Side-chain replacements in a minibinder against an HTH hxlR-type domain-containing protein

A methionine on a helix of the target, an HTH hxlR-type domain-containing protein, offers a nonpolar resting place among charged and polar neighbours.

Target sequence: MADHGEAICRQVDDGMTRVFELFGKRWTGLIVATLMPGPVHFADLRRAIPGISERMLSDRLMELASTGLLIREVDAGPPLRVSYRLTEAGLALESALKELGRWAETYLADGGQCPDRFRK

Starting binder, 90 residues: SAEAAAYRAFQYYDDELQRVLDGDGGNGGNDDDAGDPELMRLRDQMMDTMIEILRVFDTGRDPPETYARLARLNRRFARLLARYKRRKNQ

In silico complex, binder last:
Amino acid sequence: MADHGEAICRQVDDGMTRVFELFGKRWTGLIVATLMPGPVHFADLRRAIPGISERMLSDRLMELASTGLLIREVDAGPPLRVSYRLTEAGLALESALKELGRWAETYLADGGQCPDRFRK
Amino acid sequence: SAEAAAYRAFQYYDDELQRVLDGDGGNGGNDDDAGDPELMRLRDQMMDTMIEILRVFDTGRDPPETYARLARLNRRFARLLARYKRRKNQ
């Protein structure tokens, strides 16, 4: 008769559940990563994430804004411009994303390196 | 200026769209937008219109034609929002 620790070891805590409800959606992690260096305009975000449609990008940006991880920002200079920027809560993800990146470099085979190709 | 006026309209309608997508704070609206195909269609059309407005801001090159295009898109958004609110409040 197998008696395993199912009752005590198998629950996922609330925080981790919330993390994967957000980051388990396609594109969300890449959008956050692209915004880490600073504010980006909508068209430049789309160009930085090959394969994302404008509709999908807009949907994800609105969701991230709803969770408080980014905001739309208006530059007052001529010309007026609209950009998206991570909030303090969004920027706090940087260390977690860096740890995941280091883990992936150590343990996962890779066809592309870190996001150096996003440097500008 | 015409650019500033068009942008203020954009800010207003972008804020309204965010409220629509957030479910307006749960006030009687709840999640049943998903159960109403007309509400979902209107949400999609508002989103598509906002994406076109964002494109115009990113690529606007000829100010008079740019502002005329923004004005038309803002009017379209306003009509979609009014239809959404009427349907939502039935």

Binder helix 1 runs from target L80 past V74 and R72 to this methionine, M62, while helix 3 meets target F42, A43, E54, R55 and S58. All structures and outcomes here are computed predictions, not laboratory measurements. Each candidate is made from, and compared with, the best design so far, called the reference. Replacements always refer to the binder.

(1) F57→W enlarges a helix 3 ring that only grazes target L80. The candidate ranks worse. It has no reliably predicted pose, so a poor fit of the bulkier indole is only a possible explanation.

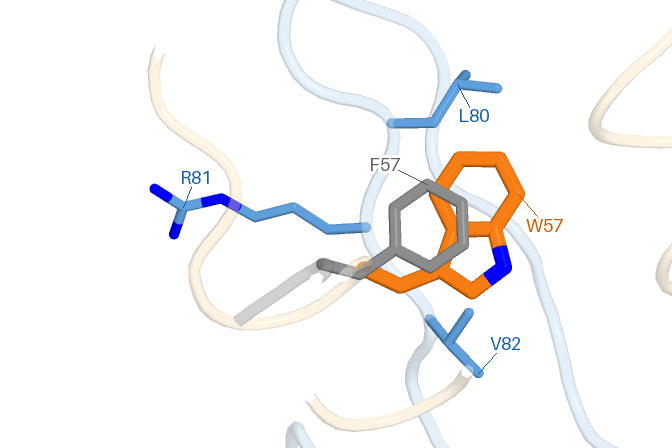
F57→W near target L80, R81 and V82, with the old side chain gray, the new one orange and target residues blue. Throughout, dashed lines are the polar contacts of just the one model drawn; only those that persist from model to model count as bonds in the text.

(2) A4→I + D58→S alters a helix 1 alanine with no stable target contact and a helix 3 aspartate that lies against target A43 and hydrogen-bonds to its backbone. The pair scores below the reference, and its placement is uncertain. Serine may be too short to reach that backbone, although either replacement could be responsible.

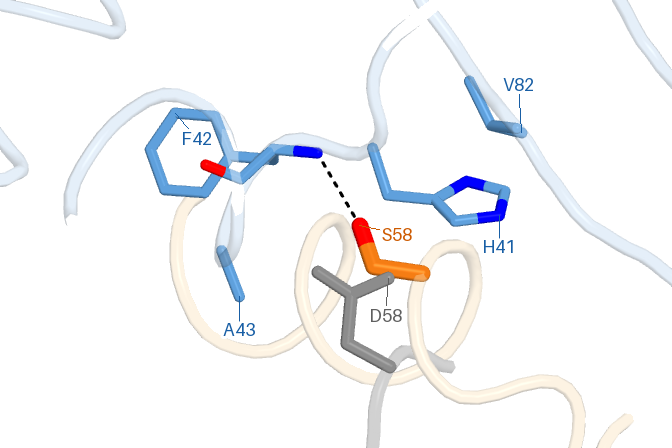
D58→S beside target H41, F42 and A43.

(3) E3→I + Q11→D changes helix 1, where E3 rests on target L80 and Q11 brushes target R72. Together they are predicted to diminish binding. No dependable pose emerges, leaving no contacts to explain the loss.

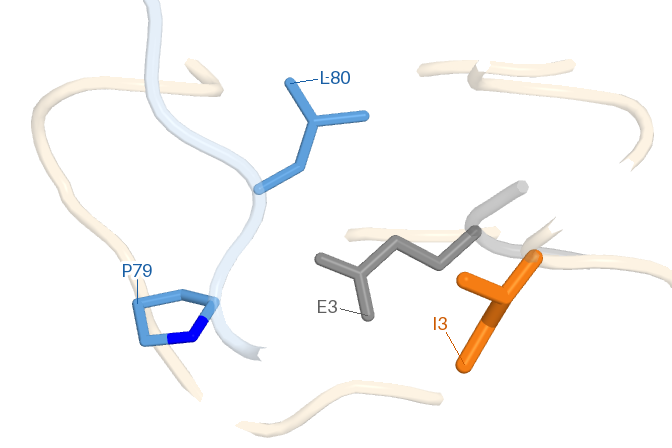
E3→I near target P79 and L80.

(4) Q18→S shortens a helix 1 residue that leans on target M62 and hydrogen-bonds to its backbone. The modelled interface deteriorates, and the binder cannot be placed with confidence. Serine remains polar but probably lacks the reach of glutamine.

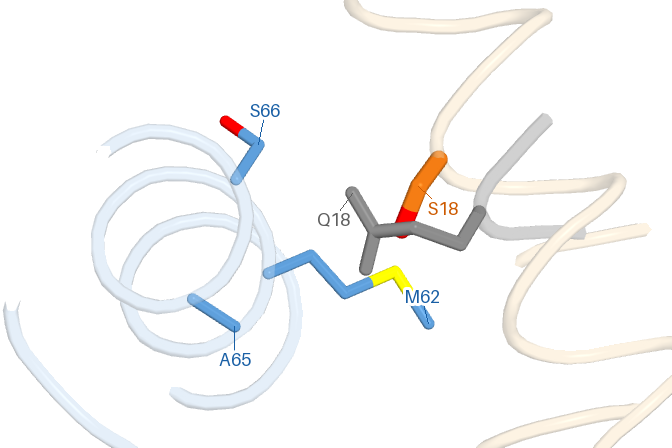
Q18→S with target M62, A65 and S66.

(5) D15→A removes a helix 1 carboxylate in marginal contact with target R72. The ranking is essentially unchanged, and the reference stays. Alanine makes no persistent contact, suggesting that this aspartate contributes little in the starting design.

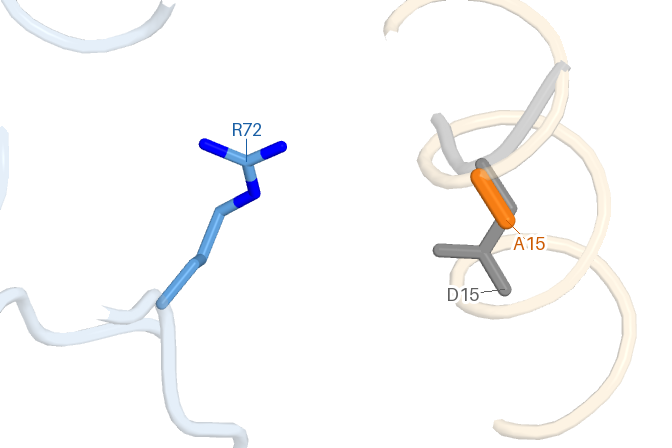
D15→A beside target R72.

(6) M47→Y puts an aromatic ring on helix 3, where methionine lies against target R55 and S58. This candidate ranks worse and lacks a well-defined pose. A flexible chain may settle against the target helix more easily than a rigid ring.

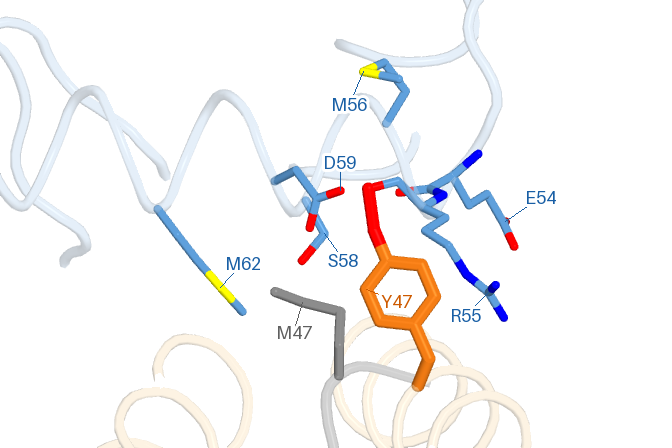
M47→Y facing target R55, S58, D59 and M62.

(7) Q18→R + L21→F replaces helix 1 residues that both touch target M62, with Q18 also bonding to its backbone. The pair scores about level with the reference and is not kept. Binder R18 only skims target M62 and S66, while binder F21 and now M47 rest on M62. Added nonpolar contact may offset the lost hydrogen bond.

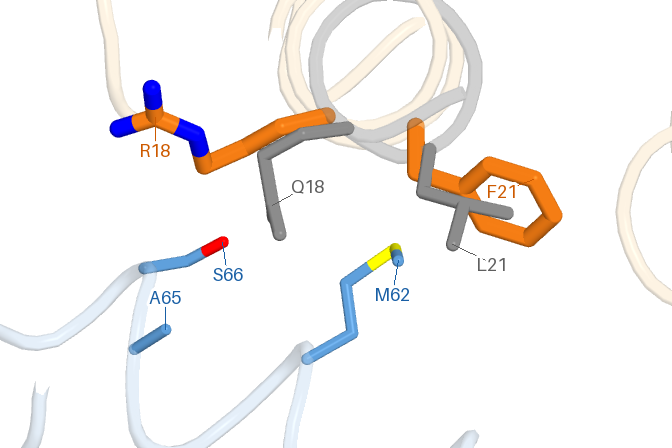
Q18→R + L21→F around target M62, A65 and S66.

(8) D22→Y exchanges a helix 1 aspartate, hydrogen-bonded to target S66, for tyrosine. The modelled interface improves greatly, and this candidate becomes the reference. Binder Y22 lies across target D59, M62 and E63 and hydrogen-bonds to D59. Binder Q18 trades its backbone bond with target M62 for contact with A65, and binder I51 leaves target S58. The ring probably helps by covering the methionine while removing a negative charge from an acidic neighbourhood.

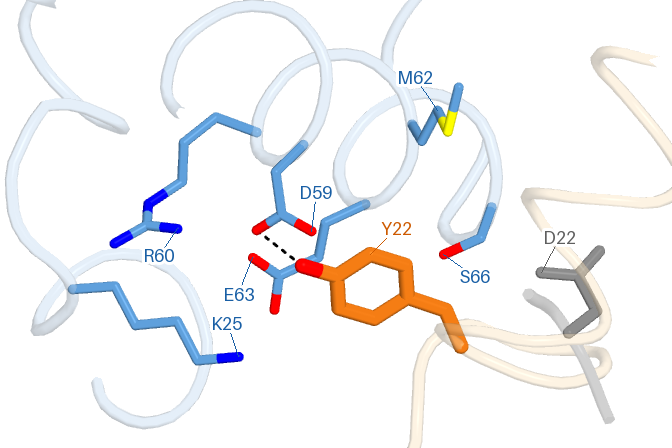
D22→Y among target D59, M62, E63 and S66.

(9) I51→V trims a helix 3 side chain that sits against target E54 and R55. Predicted binding hardly moves, so isoleucine stays. Valine retains contact with target E54, while binder D44 settles against target R55 and binder D58 forms a salt bridge with target R81. The extra methyl group appears dispensable.

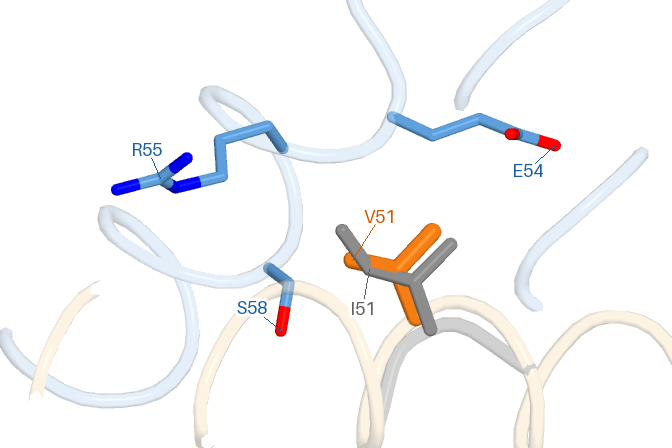
I51→V near target E54, R55 and S58.

(10) G26→N + K85→R alters a loop and helix 4 at positions without steady target contact. The candidate ranks alongside the reference and is set aside. Binder D44 gains contact with target R55, but neither new residue engages the target, which likely explains the neutral result.

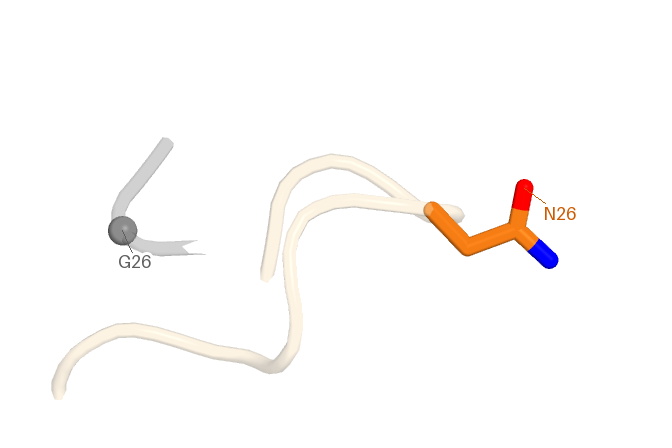
G26→N, with the old binder overlaid on the new pose and no target residue near enough to draw.

(11) Y7→E + D44→S replaces a helix 1 tyrosine resting on target V74 and a helix 3 aspartate salt-bridged to target R55. The pair scores above the reference, and both replacements are carried forward. Binder E7 still touches target V74, and binder S44 hydrogen-bonds to target R55. Target R72 gains a hydrogen bond from binder Q18 and loses contact with binder F10, while binder D58 pairs with target R81. These polar contacts may underlie the gain, which cannot be assigned to either replacement alone.

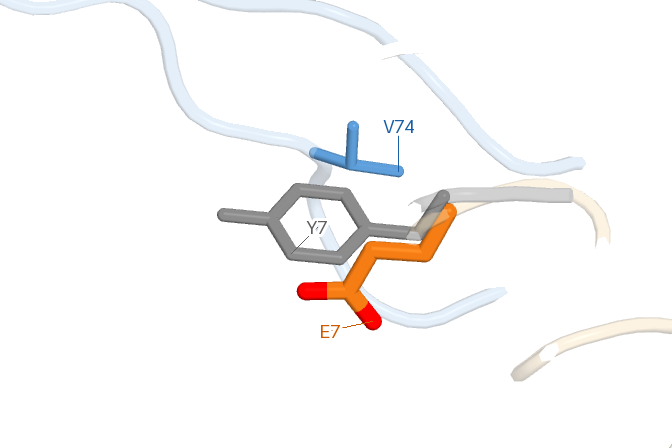
Y7→E beside target V74.

(12) E3→V + D58→Q removes two acidic side chains. Binder E3 touches target L80 and bonds to the G77 backbone, while binder D58 holds the target A43 backbone and pairs with R81. The candidate ranks far worse. Binder V3 meets target A76 and L80, and binder Q58 still touches target A43, but those backbone bonds and the salt bridge are gone. Losing the carboxylate at 58 is a plausible cause, though it is not isolated.

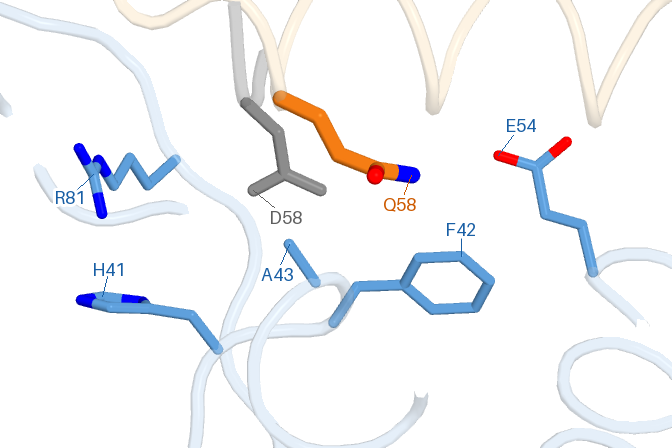
D58→Q with target F42, A43 and R81.

(13) F57→G deletes a helix 3 ring that now lies against target L80, R81 and V82. The replacement is predicted to diminish binding. Glycine scarcely reaches that loop, and contacts of binder E3 with target L80 and binder Y22 with target D59 loosen. Lost nonpolar surface and a more flexible helix may both contribute.

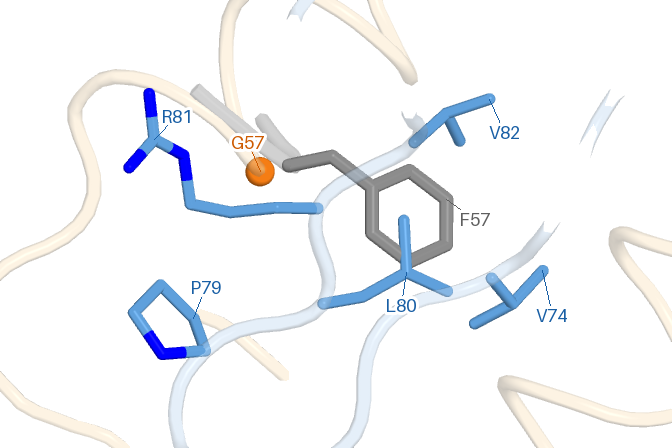
F57→G near target P79, L80, R81 and V82.

(14) L54→F + P63→F introduces rings at a helix 3 leucine touching target F42 and V82 and at a loop proline with no lasting contact. The modelled interface deteriorates sharply. Binder F54 keeps the same partners and F63 finds none, while binder D58 loses its salt bridge and Y22 no longer rests on target D59. Crowding at 54 or a reshaped loop could be responsible.

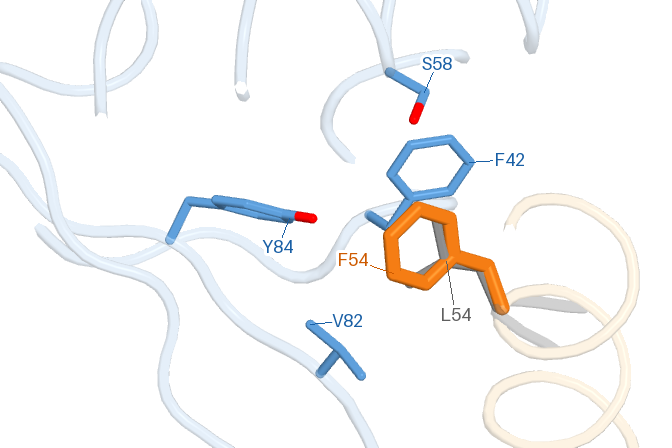
L54→F among target F42, S58, V82 and Y84.

(15) Y22→K puts a positive charge where tyrosine covers target D59, M62 and E63 and bonds to the side chain and backbone of D59. It scores far below the reference. Lysine holds no stable contact despite the nearby acids, binder Q18 disengages from target A65 and R72, and binder D58 from target R81. Since aspartate also trails tyrosine, this patch seems to favor a broad ring over either charge.

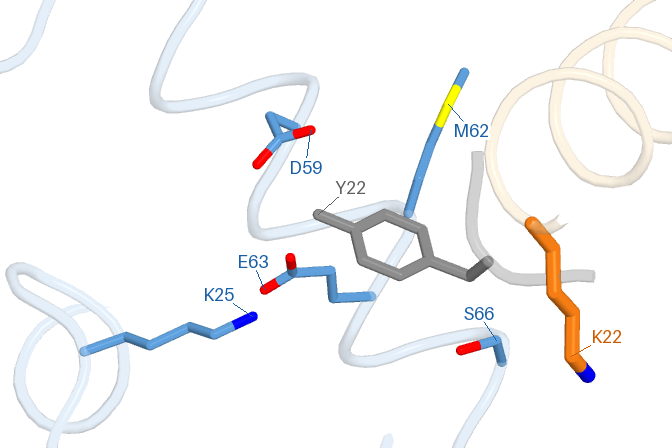
Y22→K facing target D59, M62 and E63.

(16) L17→V shortens a helix 1 leucine that rests on target M62. The candidate ranks much worse, with no trustworthy pose. Valine branches closer to the backbone, so it may both fall short of the methionine and suit the helix less well.

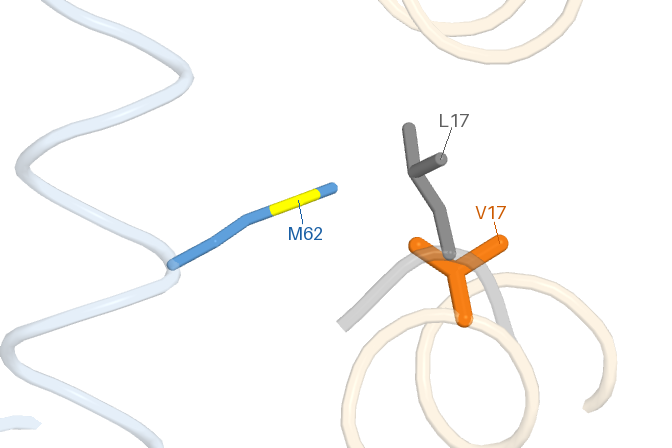
L17→V beside target M62.

(17) E3→P + D14→A changes helix 1, where E3 touches target L80 and bonds to the G77 backbone, and D14 is salt-bridged to target R72. The pair is predicted to boost binding and becomes the reference. Binder P3 keeps the contact with target L80, and binder A14 with target R72. That arginine also regains binder F10 and forms a backbone hydrogen bond with binder Q11. Binder Q18 gains contact with target M62, while binder Y22 loses its bond to the target D59 backbone. Alanine may let the helix settle around the arginine, and proline is often tolerated in a first helical turn, but their effects are not separated.

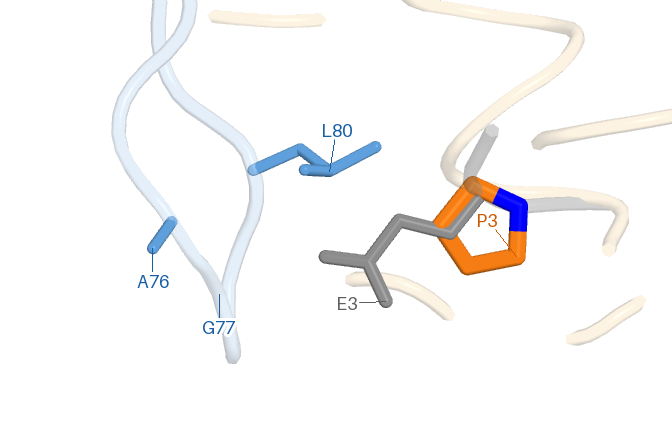
E3→P near target A76, G77 and L80.

Candidate 17 is the best design overall. It carries E3→P + Y7→E + D14→A + D22→Y + D44→S, ranks far better than the start, and has a confidently predicted interface.

Final sequence: SAPAAAERAFQYYADELQRVLYGDGGNGGNDDDAGDPELMRLRSQMMDTMIEILRVFDTGRDPPETYARLARLNRRFARLLARYKRRKNQ

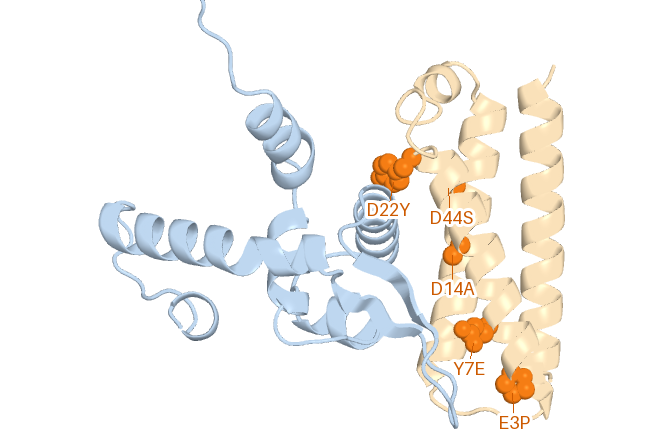
The final complex, with the target pale blue, the binder pale orange and side chains that differ from the start as orange spheres.

The predictions favor, above all, good coverage of target M62. Binder position 22 does best with tyrosine, which spans the methionine and bonds to target D59, supported by leucine at 17 and a long polar side chain at 18. On helix 3, they favor flexible methionine at 47, leucine at 54 against target F42 and V82, and phenylalanine at 57 along target L80 to V82. Aspartate at 58 links the target A43 backbone with R81, although the evidence for 54 and 58 comes only from paired replacements.

In the final model, binder D15, D48 and R55 pair with target R72, R55 and E54, respectively. Not every salt bridge appears necessary, since small neutral residues at binder 14 and 44 occur in better-ranked pairs. The predictions disfavor aspartate or lysine at binder 22, shorter side chains at 17 and 18, tyrosine at 47, and either enlarging or removing the ring at 57.